Mutational analysis of a nanobody modelled against the S1 motif domain of bS1

The target was an S1 motif domain from the small ribosomal subunit protein bS1 of Rhodopseudomonas palustris, and the binder was a nanobody (VHH) of 126 residues.

Target sequence: NEKVFGVIFNQVKGGFTVDLDGAVAFLPRSQVDIRPIRDVAPLMNNSQPFQILKMDRRRGNIVVSRR

Starting nanobody: QVQLQESGGGLVQAGGSLRLSCAASGNVLKRYVMGWYRQAPGKERELVASISVTSGAKYADSVKGRFTISRDNAKNTVYLQMNSLKPEDTAVYYCAALDYGYSEELGRLVPEKVYWGQGTQVTVSS

Folding the sequences together gives this model.
Amino acid sequence: NEKVFGVIFNQVKGGFTVDLDGAVAFLPRSQVDIRPIRDVAPLMNNSQPFQILKMDRRRGNIVVSRR
Amino acid sequence: QVQLQESGGGLVQAGGSLRLSCAASGNVLKRYVMGWYRQAPGKERELVASISVTSGAKYADSVKGRFTISRDNAKNTVYLQMNSLKPEDTAVYYCAALDYGYSEELGRLVPEKVYWGQGTQVTVSS
Repeated sequence: NEKVFGVIFNQVKGGFTVDLDGAVAFLPRSQVDIRPIRDVAPLMNNSQPFQILKMDRRRGNIVVSRR
Repeated sequence: QVQLQESGGGLVQAGGSLRLSCAASGNVLKRYVMGWYRQAPGKERELVASISVTSGAKYADSVKGRFTISRDNAKNTVYLQMNSLKPEDTAVYYCAALDYGYSEELGRLVPEKVYWGQGTQVTVSS
């Protein structure tokens, strides 16, 4: 149940990249909001809180949610 | 379009300092993790330092404590301050923007494409 601050900085297939103070995480599109979001531009490049869903330090795999 | 142009290379004696600059186009610094790589003759290109959009920096062990990566968003420029230079630092230095992709096979983000500058030569004489 850990929350961290991050910045959405790019769009990729299936979601977005998030910068967690130097570590790059994946934000699935379904995890942006409980409702479908048409325009993500206002969310880009701004610090926001995220919840970590998965963290695999060995593979550098971090998945976050903004819901 | 991602366009990157390095400057600041040159000849310097061991123990000296140089500061490299990388001018980036448009939104590049807001969209990509930026890095400096280097390639010595006959060797593979290696990562020297990277800086995230939130300015989180990472360094290769061989340069920790001597090199500092930084960024200036107002100037769309990334810098590499190189101090205590050694002959082993001799190489062409490249600015890079790292484009990630999501791999469904691996279930994670992976570096998918790297956008390169033209490179700037750094030569450290003994």

Residues were numbered sequentially along each chain, without an antibody numbering scheme. The site on the target comprised strand residues, including Phe9, Asn10, Asp19, Val24 and Phe26, and their neighbouring loops. In the starting model, CDR1 of the nanobody met the target's Asn10 and Asn45, CDR2 gathered around Asp19, and CDR3 lay across Val24 and Phe26 and reached Asn61. All structures and binding effects described here were computed, and only experiments could confirm them. Each variant was compared with the baseline, the best design up to that point. Mutated positions always belong to the nanobody.

S55D was predicted to leave binding about the same. Neither serine nor aspartate at this CDR2 position kept a steady contact with the target, so the added charge probably had little to act on. The starting design remained the baseline.

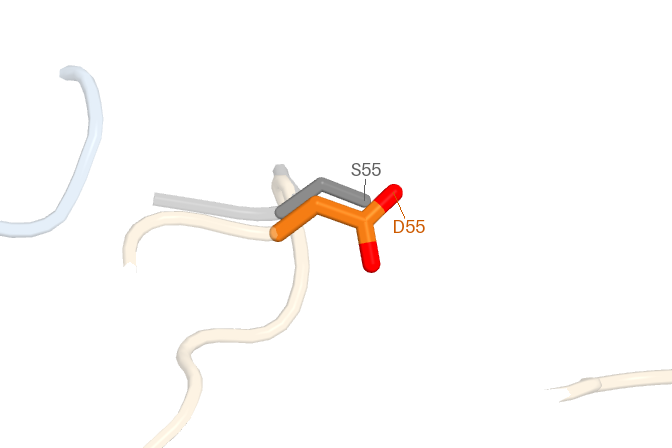
S55D is shown with the old side chain in gray and the new one in orange; target residues, blue in these close-ups, are too distant to appear here. Throughout, dashed lines are the polar contacts of just the one model drawn; some don't hold up in repeat predictions, and the text doesn't count them.

Y102K was expected to enhance affinity and became the baseline. Lys102 in CDR3 packed against the target's Phe26, as the tyrosine had, while the nanobody's Leu109 gained a contact with Val12. Lysine can lay its hydrocarbon stem along an aromatic ring, and its flexibility may have let the loop settle more closely.

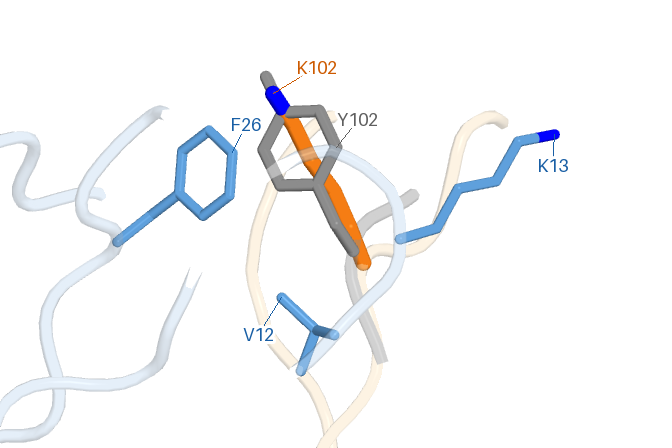
Y102K is shown with target residues Val12, Lys13 and Phe26.

The Y32E variant was predicted to bind far worse and was discarded. Tyr32 in CDR1 had only grazed the target's Phe9 and Asn10, yet with glutamate no reliable binding orientation emerged. Such light contacts did not explain the loss, although the ring may have supported the shape of the loop.

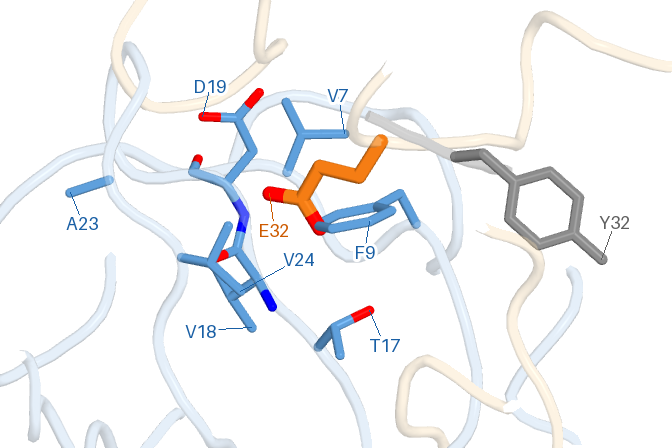
Y32E is overlaid on the earlier design's pose, with target residues including Phe9, Thr17 and Asp19.

V33L+Y100D+R108Y+L109I was expected to reduce affinity sharply and was not kept. In the baseline, Val33 lay at the fringe of the interface, Tyr100 rested on the target's Val24, Arg108 hydrogen bonded to the backbone of Arg59, and Leu109 contacted Val12, Thr17, Ala25 and Phe26. The variant could not be placed with confidence. Three CDR3 contact residues had changed together, so no single mutation could be blamed.

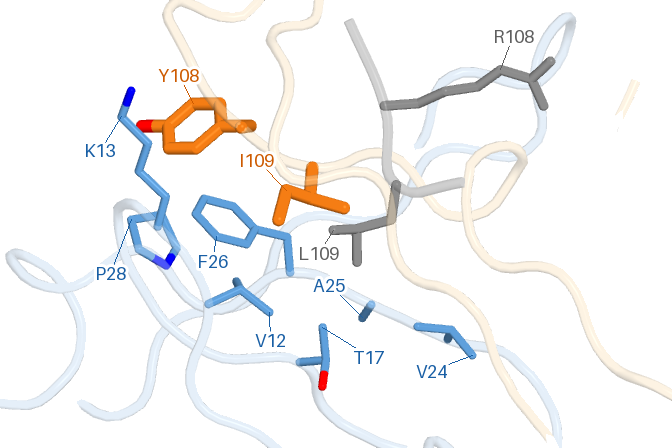
L109I and R108Y are shown with target residues including Val12, Thr17 and Phe26.

With R31I, the nanobody was predicted to bind worse, and the baseline stood. Arg31 in CDR1 had formed a backbone hydrogen bond to the target's Asn10 and packed against Asn10 and Met44. Isoleucine preserved the hydrogen bond but lost the packing, presumably because its short, branched side chain lacked the reach.

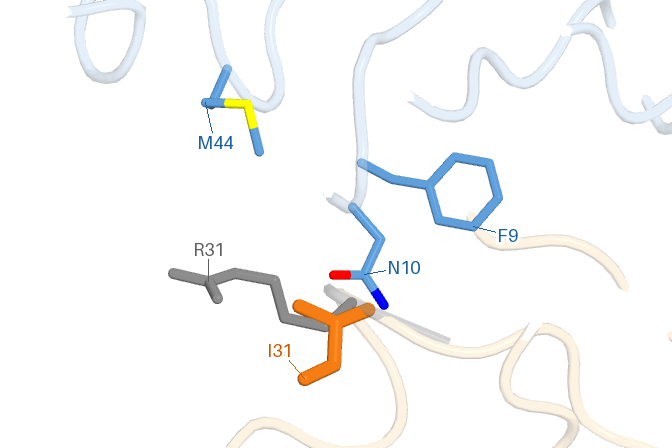
R31I is shown with target residues Phe9, Asn10 and Met44.

G56V was predicted to improve binding and was carried forward alongside Y102K. Gly56 in CDR2 had scarcely reached the target's Gly22, whereas valine packed against both Asp21 and Gly22. A target glycine leaves its backbone exposed, and a compact side chain appeared well suited to covering it.

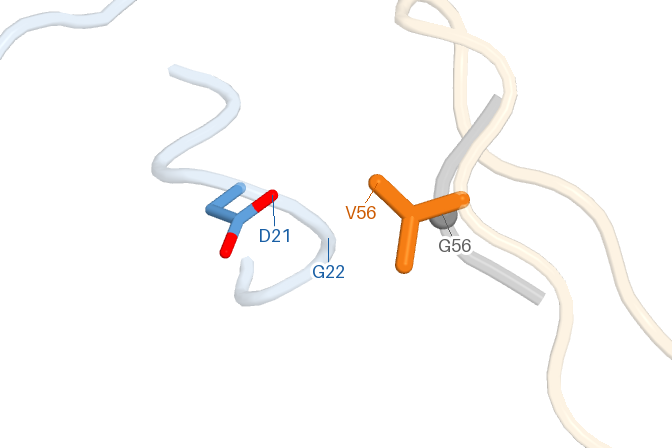
G56V is shown with target residues Asp21 and Gly22.

A large drop in affinity was expected for R31W+Y32L+Y100M+L109Y, which was set aside. These mutations replaced the residues facing the target's Asn10, Phe9 and Val24, together with the leucine that spanned Val12 to Phe26. No dependable model of the complex resulted, leaving the individual effects unresolved.

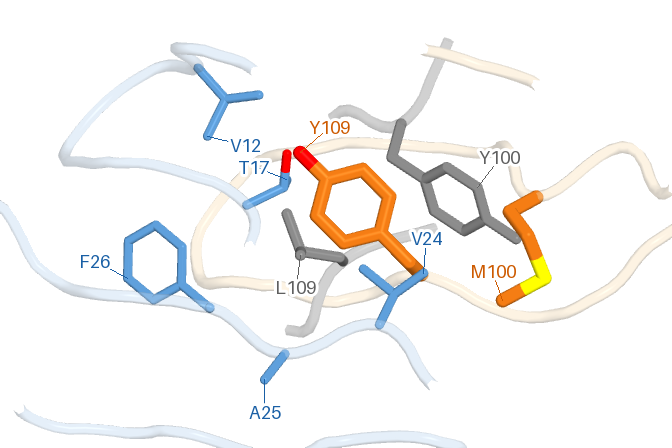
L109Y and Y100M are shown with target residues including Val12, Val24 and Phe26.

S52I+T54S+V56T+K102Y was predicted to bind much worse and was rejected. Ile52 exchanged a hydrogen bond to the target's Asp19 for packing against Phe9, Asp19 and Gly22. Ser54 kept the hydrogen bonds to Asp19 but, lacking threonine's methyl group, no longer packed on Val7 or Asp19. Thr56 touched only Gly22, and Tyr102 still met Phe26. The contacts of Tyr100 with Val24 and of Leu109 with Val12 also disappeared. The loss may have accumulated across both loops, with the reversal of Y102K contributing.

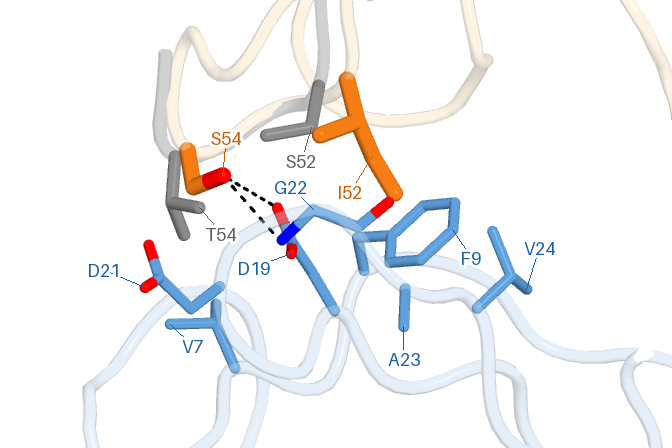
T54S and S52I are shown with target residues including Val7, Phe9 and Asp19.

K30T+Y32V+V53L+R108Q was expected to reduce affinity greatly and was dropped. Lys30 and Val53 had made backbone hydrogen bonds to the target's Asn45 and Asp19, respectively, Val53 had also packed on Phe9, and Arg108 had engaged Arg59 and Asn61. With these residues and the peripheral Tyr32 altered, all three CDRs were affected and the binding orientation became uncertain.

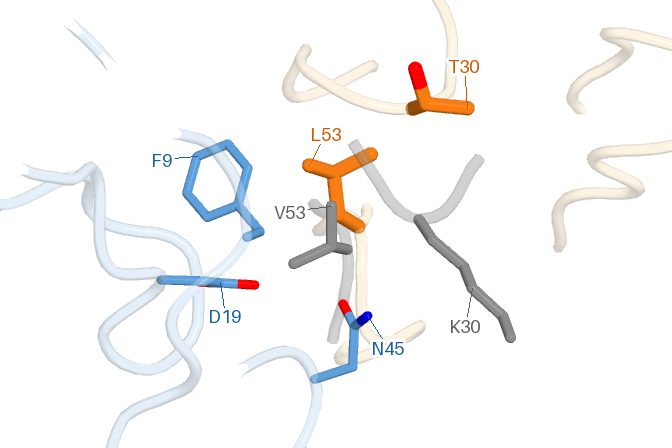
V53L and K30T are shown with target residues Phe9, Asp19 and Asn45.

For R31M+G101E+R108K+L109Y, the prediction was far worse binding, so the baseline was retained. Met31 preserved the contacts with the target's Asn10, and Glu101 packed on Val12, which glycine had only brushed. Lys108 lay along Arg59, Gly60 and Asn61 but lost the hydrogen bond to the Arg59 backbone. Tyr109 kept Val12 and Phe26 while giving up Thr17, Val24 and Ala25. The latter two mutations were plausible causes, although neither was isolated.

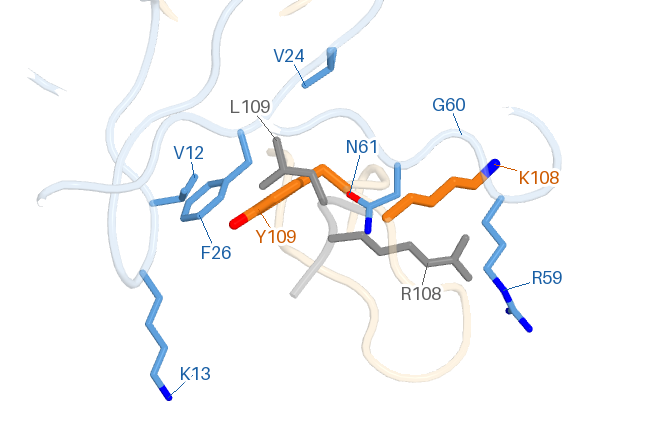
L109Y and R108K are shown with target residues including Val12, Phe26 and Arg59.

R31E was predicted to weaken binding severely and was not adopted. Glutamate retained the backbone hydrogen bond to the target's Asn10 but not the packing. The nanobody's Lys30 also lost its bond to Asn45, although Val33 gained a contact with Phe9. Together with R31I, this suggested that the backbone bond was not enough, and that arginine's length, and perhaps its charge, helped to seat CDR1.

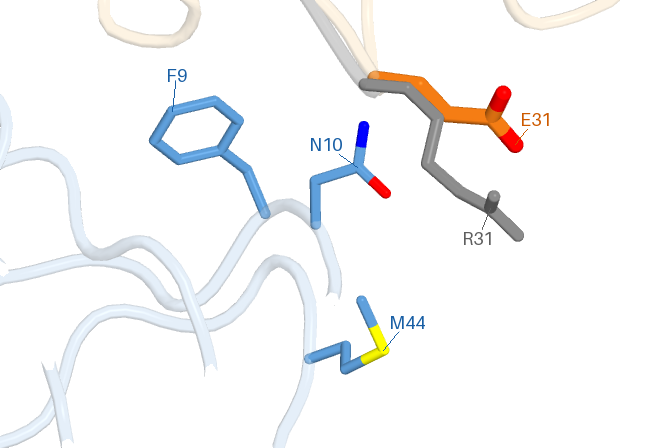
R31E is shown with target residues Phe9, Asn10 and Met44.

L109G was expected to reduce affinity, and leucine was kept. It had contacted the target's Val12, Thr17, Val24, Ala25 and Phe26, whereas glycine merely skimmed Arg59. The nanobody shifted, and Arg108 lost its hydrogen bond to Arg59 and its packing on Asn61. The leucine thus seemed to anchor CDR3 on this largely hydrophobic patch.

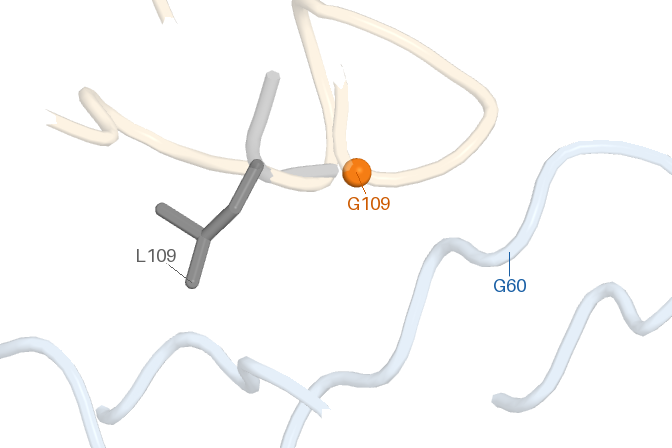
L109G is shown with target residue Gly60, with the old binder overlaid on the new pose.

The L109P variant was also predicted to bind worse than the baseline and was discarded. Proline touched the target's Gly60 in place of the five residues that leucine had covered. Although nonpolar, its ring folds back onto the backbone and probably could not extend into the patch.

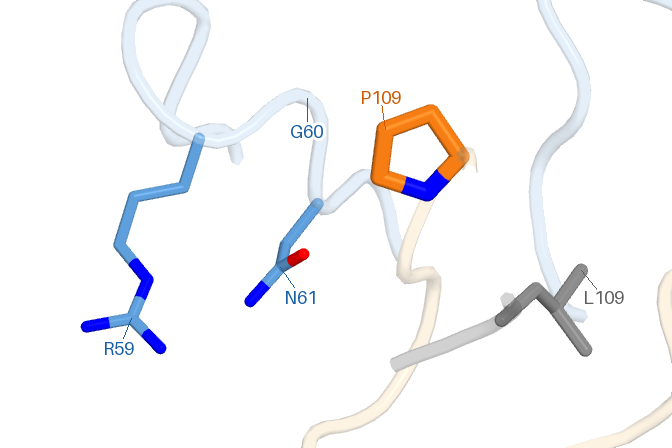
L109P is shown with target residues Arg59, Gly60 and Asn61, with the old binder overlaid on the new pose.

L109F was expected to reduce affinity substantially and was likewise rejected. Like tyrosine before it, phenylalanine reached the target's Val12 and Phe26 but not Thr17, Val24 or Ala25. A flat, rigid ring apparently fitted less well than leucine's branched tip, suggesting that shape mattered as well as hydrophobicity.

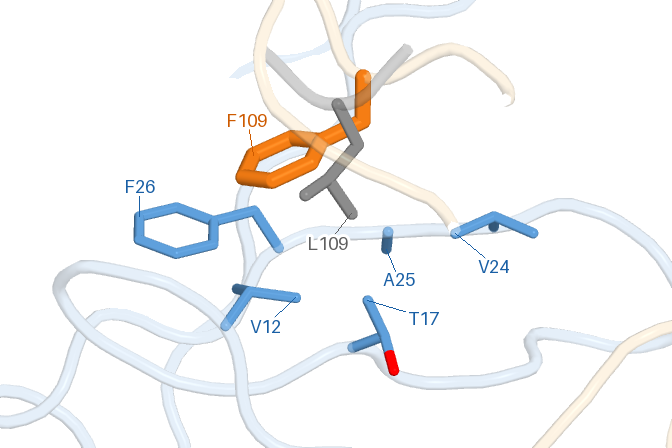
L109F is shown with target residues Val12, Thr17, Val24, Ala25 and Phe26.

V56T made little difference to predicted affinity, and valine stayed. Threonine, which has a similar shape, packed on the target's Asp21 and Gly22 and added a hydrogen bond to the Asp21 backbone. That bond may only have repaid the cost of removing water from the hydroxyl. The result also argued against V56T alone explaining the decline of the earlier variant that contained it.

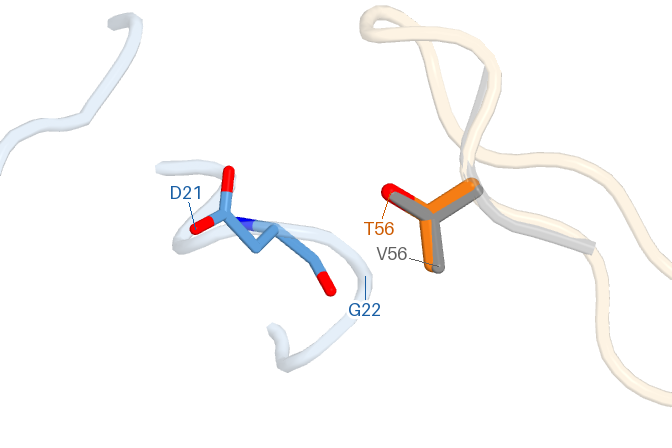
V56T is shown with target residues Asp21 and Gly22.

S52F+D99H+P111I+V114I was predicted to bind better, and all four mutations entered the baseline. Phe52 gave up serine's hydrogen bond to the target's Asp19 and packed against Asp19, Gly22 and Val24. Elsewhere in CDR2, Val53 gained a contact with Val7, Thr54 gained one with Asp21, and Lys58 hydrogen bonded to the Gly22 backbone. In CDR3, Asp99 had lightly touched Asn10, but His99, Ile111 and Ile114 made no lasting contacts. Closer CDR2 packing was a plausible explanation, though S52F was not tested alone and the other mutations may have acted indirectly.

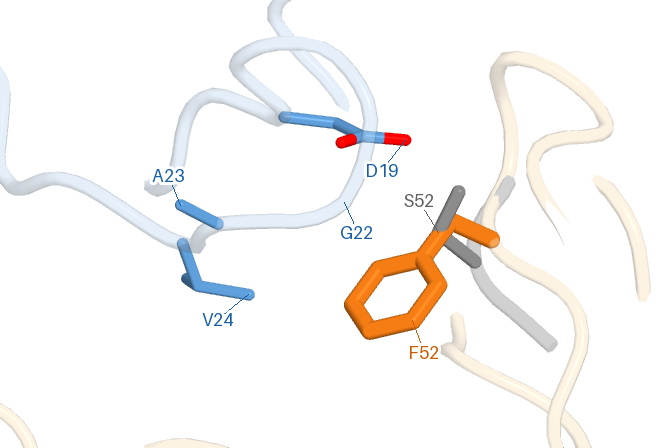
S52F is shown with target residues Asp19, Gly22, Ala23 and Val24.

E104R was expected to leave affinity essentially unchanged and was not carried forward. Glu104 in CDR3 had formed a salt bridge with the target's Lys13, whereas arginine found no stable partner. The bridge apparently contributed little, as is common for charge pairs exposed to water.

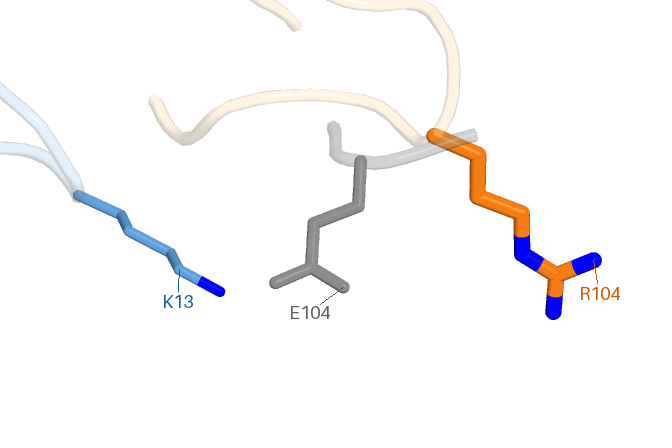
E104R is shown with target residue Lys13.

The best design overall combined S52F+G56V+D99H+Y102K+P111I+V114I. It was predicted to bind far better than the starting nanobody, and its interface was modelled with confidence.

Final nanobody: QVQLQESGGGLVQAGGSLRLSCAASGNVLKRYVMGWYRQAPGKERELVASIFVTSVAKYADSVKGRFTISRDNAKNTVYLQMNSLKPEDTAVYYCAALHYGKSEELGRLVIEKIYWGQGTQVTVSS

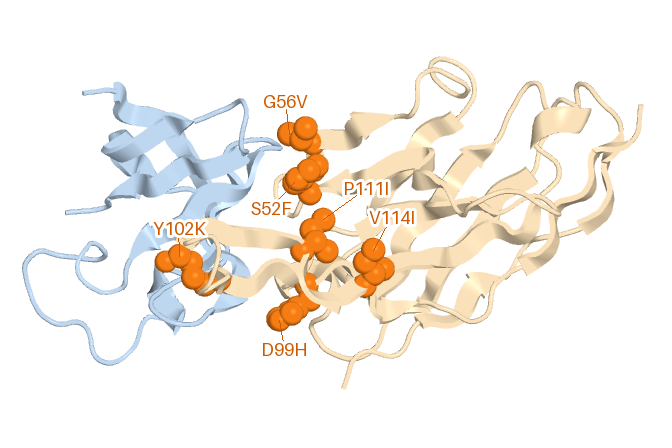
The final complex is shown with the target in pale blue, the nanobody in pale orange and side chains that differ from the start as orange spheres.

Taken together, the predictions favored a binder that engaged this target through all three loops. In CDR3, they favored leucine at 109 on the patch formed by the target's Val12, Thr17, Ala25 and Phe26, and lysine over tyrosine at 102. Tyr100 against Val24 and Arg108 against Arg59 and Asn61 were retained, though never varied alone. In CDR2, Val53 and Thr54 supplied hydrogen bonds to Asp19, a small branched residue at 56 covered Asp21 and Gly22, and phenylalanine at 52 was favored as part of a combination. In CDR1, the preferred residues were the long Arg31 against Asn10 and Tyr32 beside it. The predictions argued against glycine, proline or an aromatic ring at 109, isoleucine at 31, and glutamate at 31 or 32, while the charge changes tried at 55 and 104 offered no clear advantage.